# Shaping a minibinder for ribonuclease H

The target is a bacterial ribonuclease H: MIQIHTDGSCLGNPGAGGWAAVIVNGTEREEIFGGEKHTTNNRMELTAAIRALEKIPAGESVELFTDSSYLKNAFTNGWLVKWKSNGWRTANKSPVLNRDLWLELDALIAVRAVKFNWVKGHAGNRFNERCDFLARTTAEKIQRGQLSPPKPMNIPKPKPTPKANRPIQLSLFDL

The starting design is a minibinder of 65 residues: DDDDDDDEDELQMLGAQLRGIISRFFRAMRRAGRGDPERRRAIRRYFRKQLQSFLEMFEQWLRSR

Predicted complex (target, then binder):
């Protein structure tokens, strides 16, 4: 059984963030991670799950371990079912927060057998602790300017970098 | 109005989530005791994340009203 362990981290709200996953398949182990300069913790939790599931062939069975209550609540409290039935909108017709990432995740789980498992992030689970370390360290490096996206190729007029599709993020301070 | 009933149900659910985060934090800190500072730091970091995640969801709920 393939196992995925994920975690996200963010140094502000919004702020520099990191995500990580450890994919375990028998005796093989793969670590993936990344980050963004201006994001939230919930976006990084979603991104970790998405990037990890992209590594899993369609039709496979996988157990996904996360300490994210945001993910758990969406699946167990009917939020995702409600959003899919109403076109991914809030009561005032605005797009739900993080709709872009939820659409990606929904598509990935639609063609895989994913079992979500809760872990306690403080209970000594070694894979969860590894993901936490990778995500936090990546966020810290990005905050300090030590980890940058690849630069565009240098041609007579370089293509603009892809438009930053950073979602609108609300924080306690924006209210 | 059916919207008001849904709001009350959602608010009750959010309240239960917040109460759960706080309750589990105090229980985790009590179990860790004073003899394991590394574990206590990990507990504080984890529950800070949980509160941050909750506040993002609560802010979304407020805007959607």
């Amino acid at each position: 059984m393939i196992q995925i362990h994920t975690d996200g981290s963010c140094l502000g709200n919004p702020g520099a963030g990191g995500w990580a996953a450890v994919i375990v398949n028998g005796t093989e182990r793969e670590e993936i991670f990344g980050g963004e300069k201006h994001t939230t913790n919930n976006r990084m939790e979603l991104t970790a799950a998405i990037r990890a599931l992209e590594k899993i062939p369609a039709g496979e069975s996988v157990e996904l371990f996360t300490d994210s209550s945001y993910l758990k609540n969406a699946f167990t409290n009917g939020w995702l079912v409600k959003w899919k039935s109403n076109g991914w909108r809030t009561a005032n017709k605005s797009p739900v927060l993080n709709r872009d990432l939820w659409l990606e995740l929904d598509a990935l789980i639609a063609v895989r057998a994913v079992k979500f498992n809760w872990v306690k992030g403080h209970a000594g689970n070694r894979f969860n602790e590894r993901c936490d370390f990778l995500a936090r360290t990546t966020a810290e490096k990005i905050q300090r300017g030590q980890l940058s996206p690849p630069k565009p190729m240098n041609i007579p007029k370089p293509k603009p970098t892809p438009k930053a599709n950073r979602p609108i993020q609300l924080s306690l301070f924006d209210l | 109005d059916d919207d008001d009933d849904d709001d009350e149900d959602e608010l009750q659910m959010l309240g239960a989530q917040l109460r759960g985060i706080i309750s589990r934090f105090f229980r985790a800190m009590r179990r860790a005791g004073r003899g394991d500072p590394e574990r206590r730091r990990a507990i504080r970091r984890y529950f800070r994340k949980q509160l941050q995640s909750f506040l993002e969801m609560f802010e979304q709920w407020l805007r959607s009203r």

The binder meets the target mainly through its second helix. There, Lys49 forms salt bridges with the target's acidic Asp7, Glu45 and Asp67, and Arg45 pairs with target Asp132. The binder's Ile43, Tyr46 and Phe47 gather around target His122, while the far end of the helix reaches the target loop spanning Thr90 to Leu97.

All the structures and binding outcomes here are computed, not measured. Each round mutates the parent, meaning the best design so far, and is judged against it.

## 1. Met57 to Gln

The binder's Met57 rests against target Tyr70. May I ask whether changing it to Gln is bad news for binding?

Yes, the prediction is worse, and the model cannot place the binder reliably. In this parent, a polar amide probably suits the aromatic ring less well than methionine does.

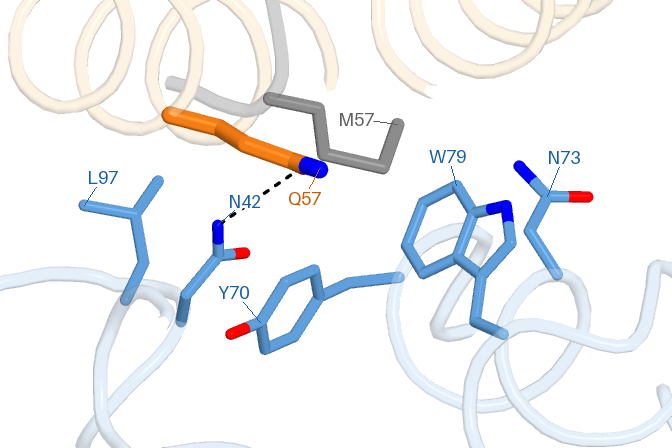
Met57 to Gln, with the old side chain gray, the new one orange, and target residues including Tyr70 and Trp79 blue. The close-ups each come from a single predicted structure, whose polar contacts are dashed; only those that persist from model to model count as bonds in the text.

## 2. Glu56 to Ser

The binder's Glu56 touches target Asn13 and hydrogen-bonds to target Asn42. Tighter or looser binding with Ser?

Looser, by prediction, with no dependable pose. Serine is probably too short to reach the same partners.

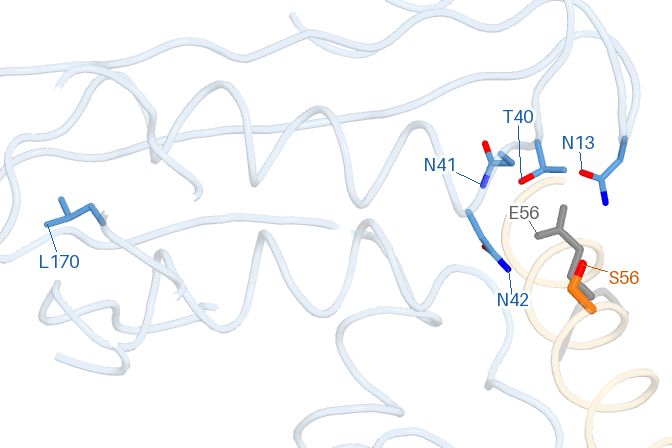
Glu56 to Ser beside target Asn13, Thr40 and Asn42.

## 3. Ser53 to Thr

The binder's Ser53 also hydrogen-bonds to target Asn42. True or false: mutating it to Thr changes binding very little?

False; predicted binding deteriorates, and the pose becomes uncertain. Threonine keeps the hydroxyl, so its extra methyl may crowd a tight spot.

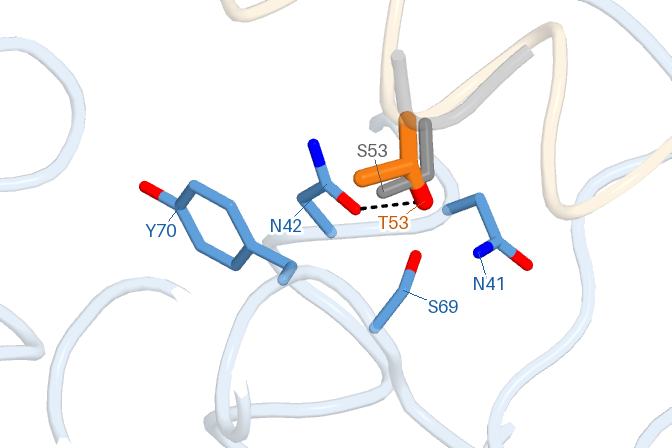
Ser53 to Thr near target Asn42, Ser69 and Tyr70.

## 4. Gln52 to Gly

The binder's Gln52 hydrogen-bonds to the backbone of target Gly12. Would you call Gly here bad news?

Yes, modelled binding weakens, and no trustworthy pose emerges. Glycine has no side chain to reach the target loop, and its flexibility may loosen the helix.

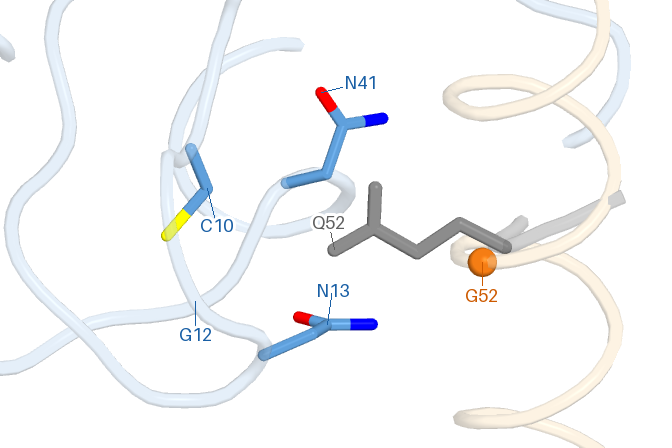
Gln52 to Gly beside target Cys10, Gly12 and Asn13.

## 5. Ser53 to Tyr

The parent, still the starting design, retains Ser53 and its bond to target Asn42. Tighter or looser with Tyr?

Much looser in the prediction, which finds no convincing pose. Since threonine also loses, this position seems to have little room for anything larger than serine.

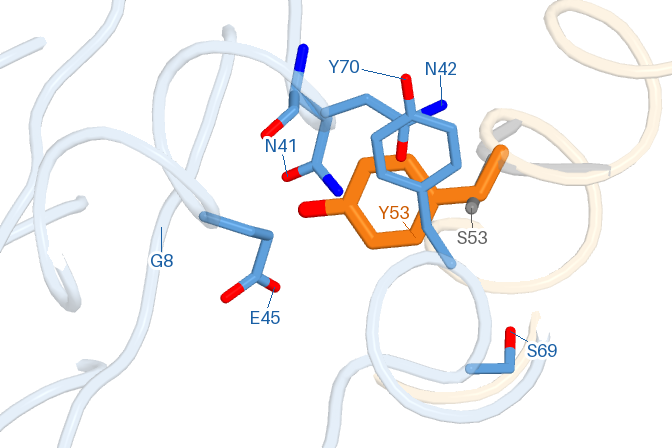
Ser53 to Tyr, overlaid on the parent's pose, near target Asn42, Glu45 and Tyr70.

## 6. Ser64 to Thr

Near the end of the second helix, the binder's Ser64 leans on target Thr90. True or false: Thr here makes little difference?

False; predicted binding improves. The pose shifts, and Thr64 hydrogen-bonds to target Asn92 through both backbone and side chain while touching target Ser94. On the binder's first helix, Asp6 and Glu10 now engage target Ala91, and Met13 meets target Trp79. The added methyl may encourage a snugger fit along the loop. This design becomes the parent.

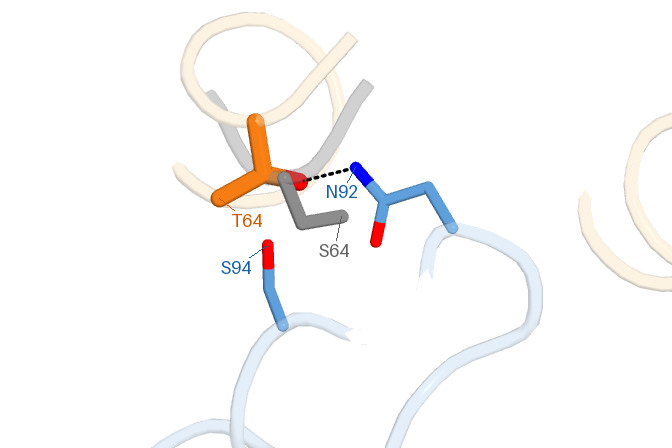
Ser64 to Thr beside target Asn92 and Ser94, with the old binder overlaid on the new pose.

## 7. Met57 to Gln and Gln60 to Tyr

The binder's Met57 now contacts target Tyr70 and Trp79, and its Gln60 lies against target Leu97. If you don't mind my asking, is this pair of mutations bad news?

No, it is very good news: predicted binding improves greatly. Gln57 sits against target Tyr70 and Leu97, while Tyr60 touches Leu97 and hydrogen-bonds to the backbone of target Pro95. Binder Tyr46 gains a bond to the backbone of target Asp67, although binder Gln17 and Gln52 lose theirs to target Asn73 and Gly12, respectively.

Gln57 alone loses in round 1, which suggests that Tyr60 helps, but the parent differs and neither mutation is isolated here. Both are carried forward.

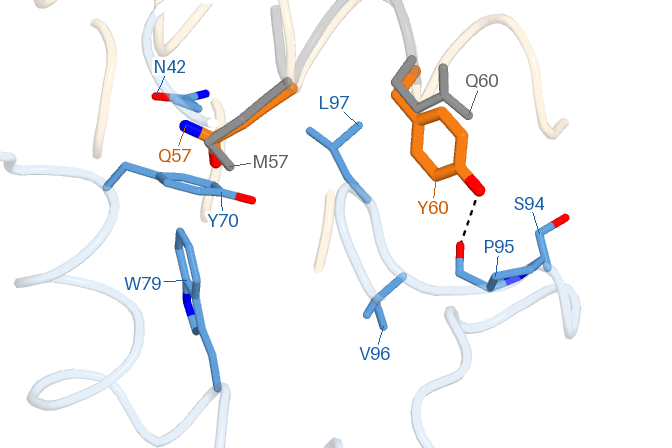
Met57 to Gln and Gln60 to Tyr among target Tyr70, Trp79, Pro95 and Leu97.

## 8. Glu10 to Met and Gln17 to Glu

On the binder's first helix, Glu10 hydrogen-bonds to the backbone of target Ala91, and Gln17 rests on target Trp79. Tighter or looser after both mutations?

Far looser, as computed, with no reliable placement. Methionine cannot replace glutamate's hydrogen bond, and Glu17 brings charge beside an aromatic ring, but this round cannot separate the effects.

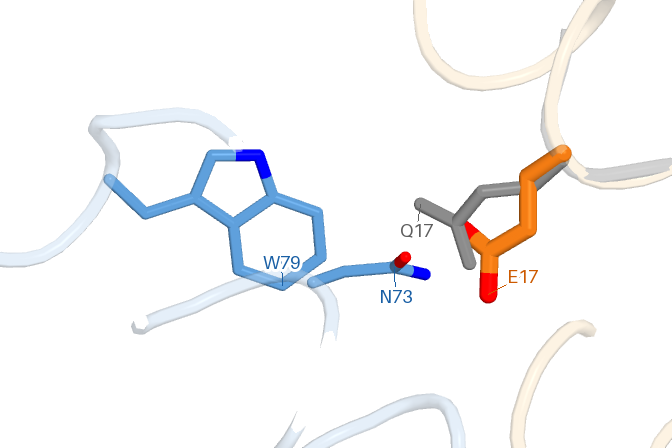
Gln17 to Glu, overlaid on the parent's pose, beside target Asn73 and Trp79.

## 9. Arg39 to Glu and Tyr60 to His

The binder's Arg39 grazes target His122, while its Tyr60 engages target Pro95 and Leu97. True or false: these mutations leave binding much as it is?

False; predicted binding deteriorates sharply, and the pose is in doubt. Histidine may fall short of tyrosine's partners, though the charge reversal at position 39 could also be responsible.

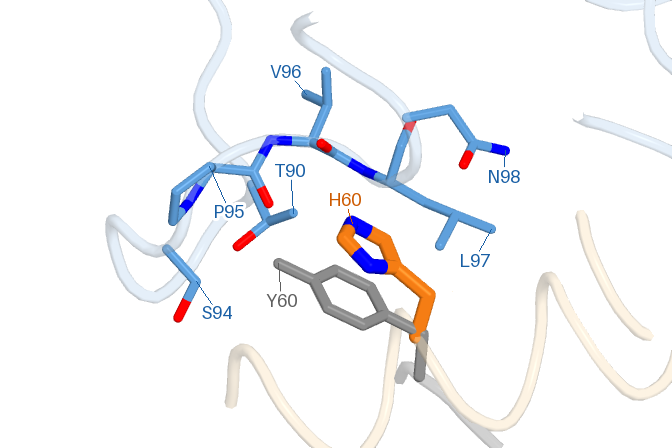
Tyr60 to His, overlaid on the parent's pose, near target Pro95 and Leu97.

## 10. Ala28 to Asp

Ala28, on the binder's first helix, only brushes target His122. May I ask whether Asp is bad news here?

Yes, the prediction is far worse, even though Asp28 hydrogen-bonds to that histidine. The pose shifts, and binder Glu10, Phe47 and Gln57 lose their packing against target Ala91, His122 and Leu97, respectively. The new bond apparently comes at the expense of the wider fit.

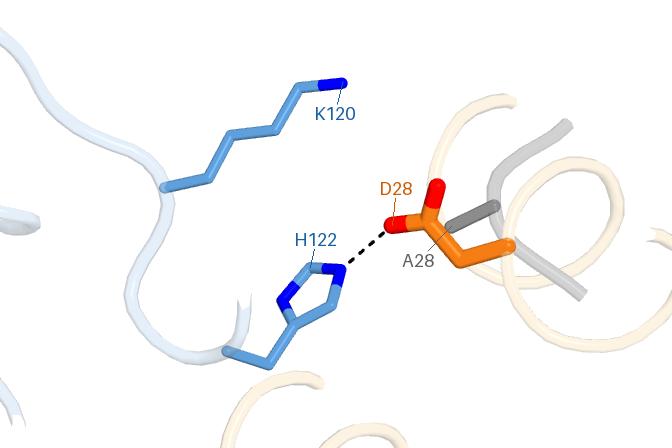
Ala28 to Asp beside target Lys120 and His122.

## 11. Gln17 to Glu and Leu55 to Asp

The binder's Gln17 lies on target Trp79, and its Leu55 skims target Asn13. Tighter or looser when both turn acidic?

Neither, really, according to the prediction, so the parent stays. Glu17 makes only faint contact with target Asn73 and Trp79. Asp55 hydrogen-bonds to target Asn13, which binder Gln52 now touches, but binder Gln50 loses its bond to target Ser69. That Glu17 is tolerated here casts suspicion on Glu10 to Met in round 8.

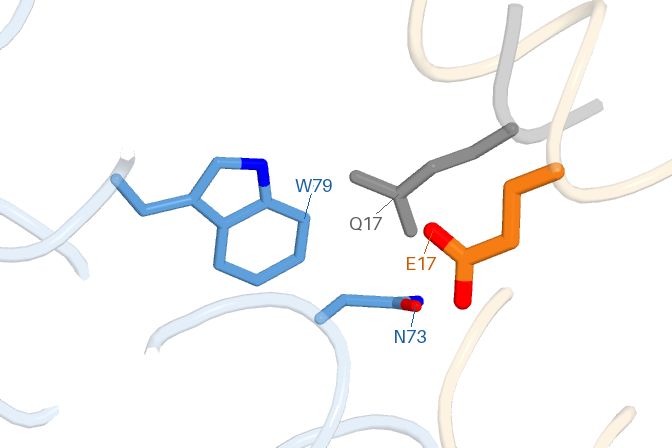
Gln17 to Glu near target Asn73 and Trp79.

## 12. Leu55 to Asp

Now only the binder's Leu55 changes, at its light contact with target Asn13. True or false: Asp alone alters binding very little?

True, as modelled, and it is not kept. The hydrogen bond to target Asn13 forms again, but may only repay the cost of drawing aspartate away from water.

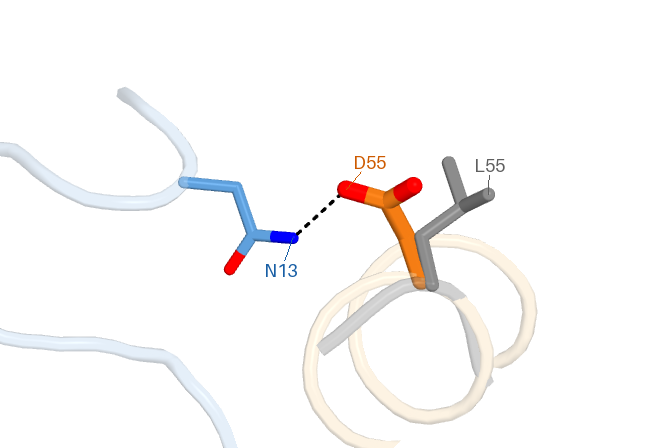
Leu55 to Asp beside target Asn13.

## 13. Arg24 to Asp

Arg24, on the binder's first helix, just reaches target Ser69. Would you expect Asp to be bad news?

Yes, predicted binding weakens. Asp24 finds no lasting partner. Hydrogen bonds rearrange around binder Gln50 and Gln52, binder Gln17 trades target Trp79 for Asn73, and binder Gln57 leaves target Leu97. Arginine's charge or length may matter, but its slight contact does not explain the loss.

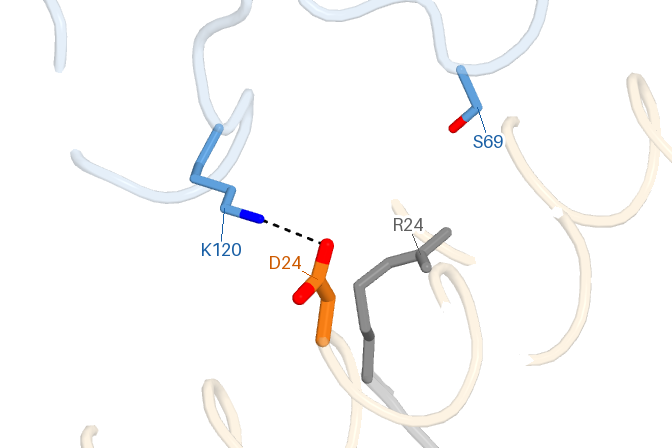
Arg24 to Asp near target Ser69 and Lys120.

## 14. Asp6 to Glu and Arg24 to Glu

The binder's Asp6 sits against target Ala91, and its Arg24 still grazes target Ser69. Tighter or looser with Glu at both?

Far looser in the prediction, with no credible pose. Alongside round 13, this suggests that an acid at position 24 is unwelcome, though the mutation at position 6 could contribute.

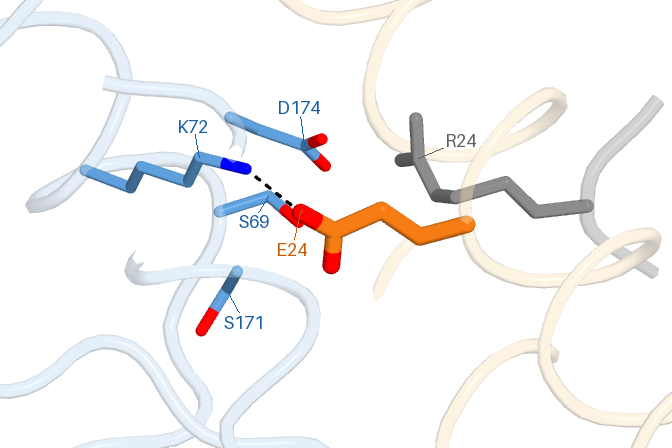
Arg24 to Glu among target Ser69, Lys72, Ser171 and Asp174.

## 15. Asp6 to Glu

This time the binder's Asp6, against target Ala91, changes alone. True or false: Glu makes little difference?

True; computed binding is about the same, and the parent stays. Glu6 keeps that contact, although binder Phe47 slips off target His122. Arg24 to Glu is therefore the likelier cause of the loss in round 14.

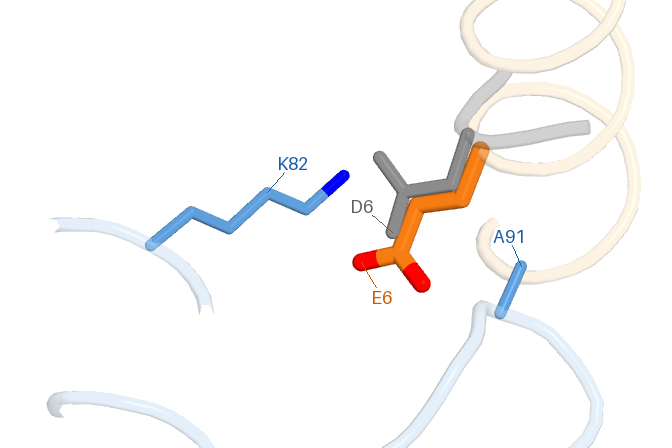
Asp6 to Glu near target Lys82 and Ala91.

## 16. Trp61 to Phe

Trp61, on the binder's second helix, has no consistent contact with the target. May I ask whether Phe is bad news?

No, the prediction is neither good nor bad, and Trp61 stays. Phe61 also lacks a regular partner, which probably explains the indifference.

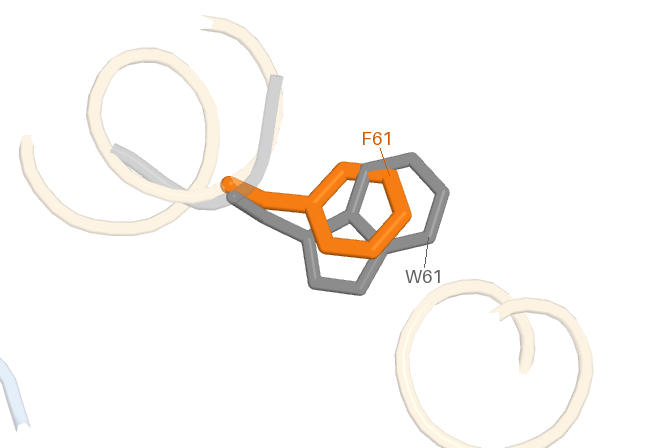
Trp61 to Phe, with no target residue close enough to draw.

## The final design and what the target wants

The best design comes from round 7. It carries Met57 to Gln, Gln60 to Tyr and Ser64 to Thr, and is predicted to bind far better than the start, in a confidently modelled pose.

Its sequence is: DDDDDDDEDELQMLGAQLRGIISRFFRAMRRAGRGDPERRRAIRRYFRKQLQSFLEQFEYWLRTR

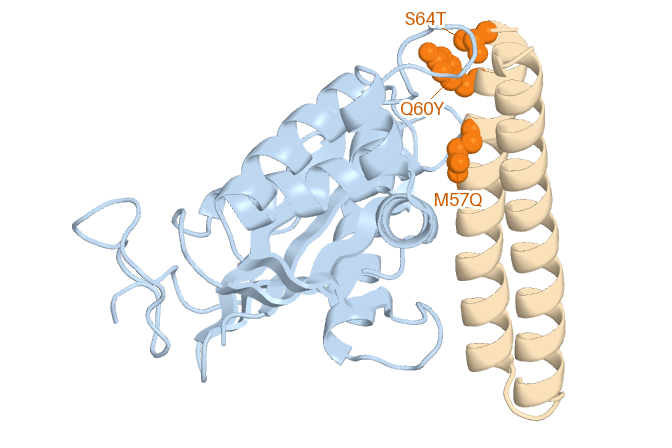
The final complex, with the target pale blue, the binder pale orange, and side chains that differ from the start as orange spheres.

The predictions favor a helix that brings positive Lys49 to target Asp7, Glu45 and Asp67, Arg45 to target Asp132, and nonpolar or aromatic side chains at positions 43, 46 and 47 to target His122. These binder residues are never mutated, so their importance is inferred from contacts.

Further along the binder, the predictions favor Gln52 reaching the backbone of target Cys10, with a small Ser53 and a long Glu56 bonding to target Asn42. They favor Gln57 together with Tyr60 around target Leu97, and Thr64 beside target Asn92 and Ser94, probably supported by binder Glu10 at target Ala91.

They disfavor glycine at binder position 52, extra bulk at 53, serine at 56, and acids at 24 or 28. Positions 6, 55 and 61 tolerate the replacements tried. A new hydrogen bond alone does not ensure better predicted binding, especially when the surrounding fit is disturbed.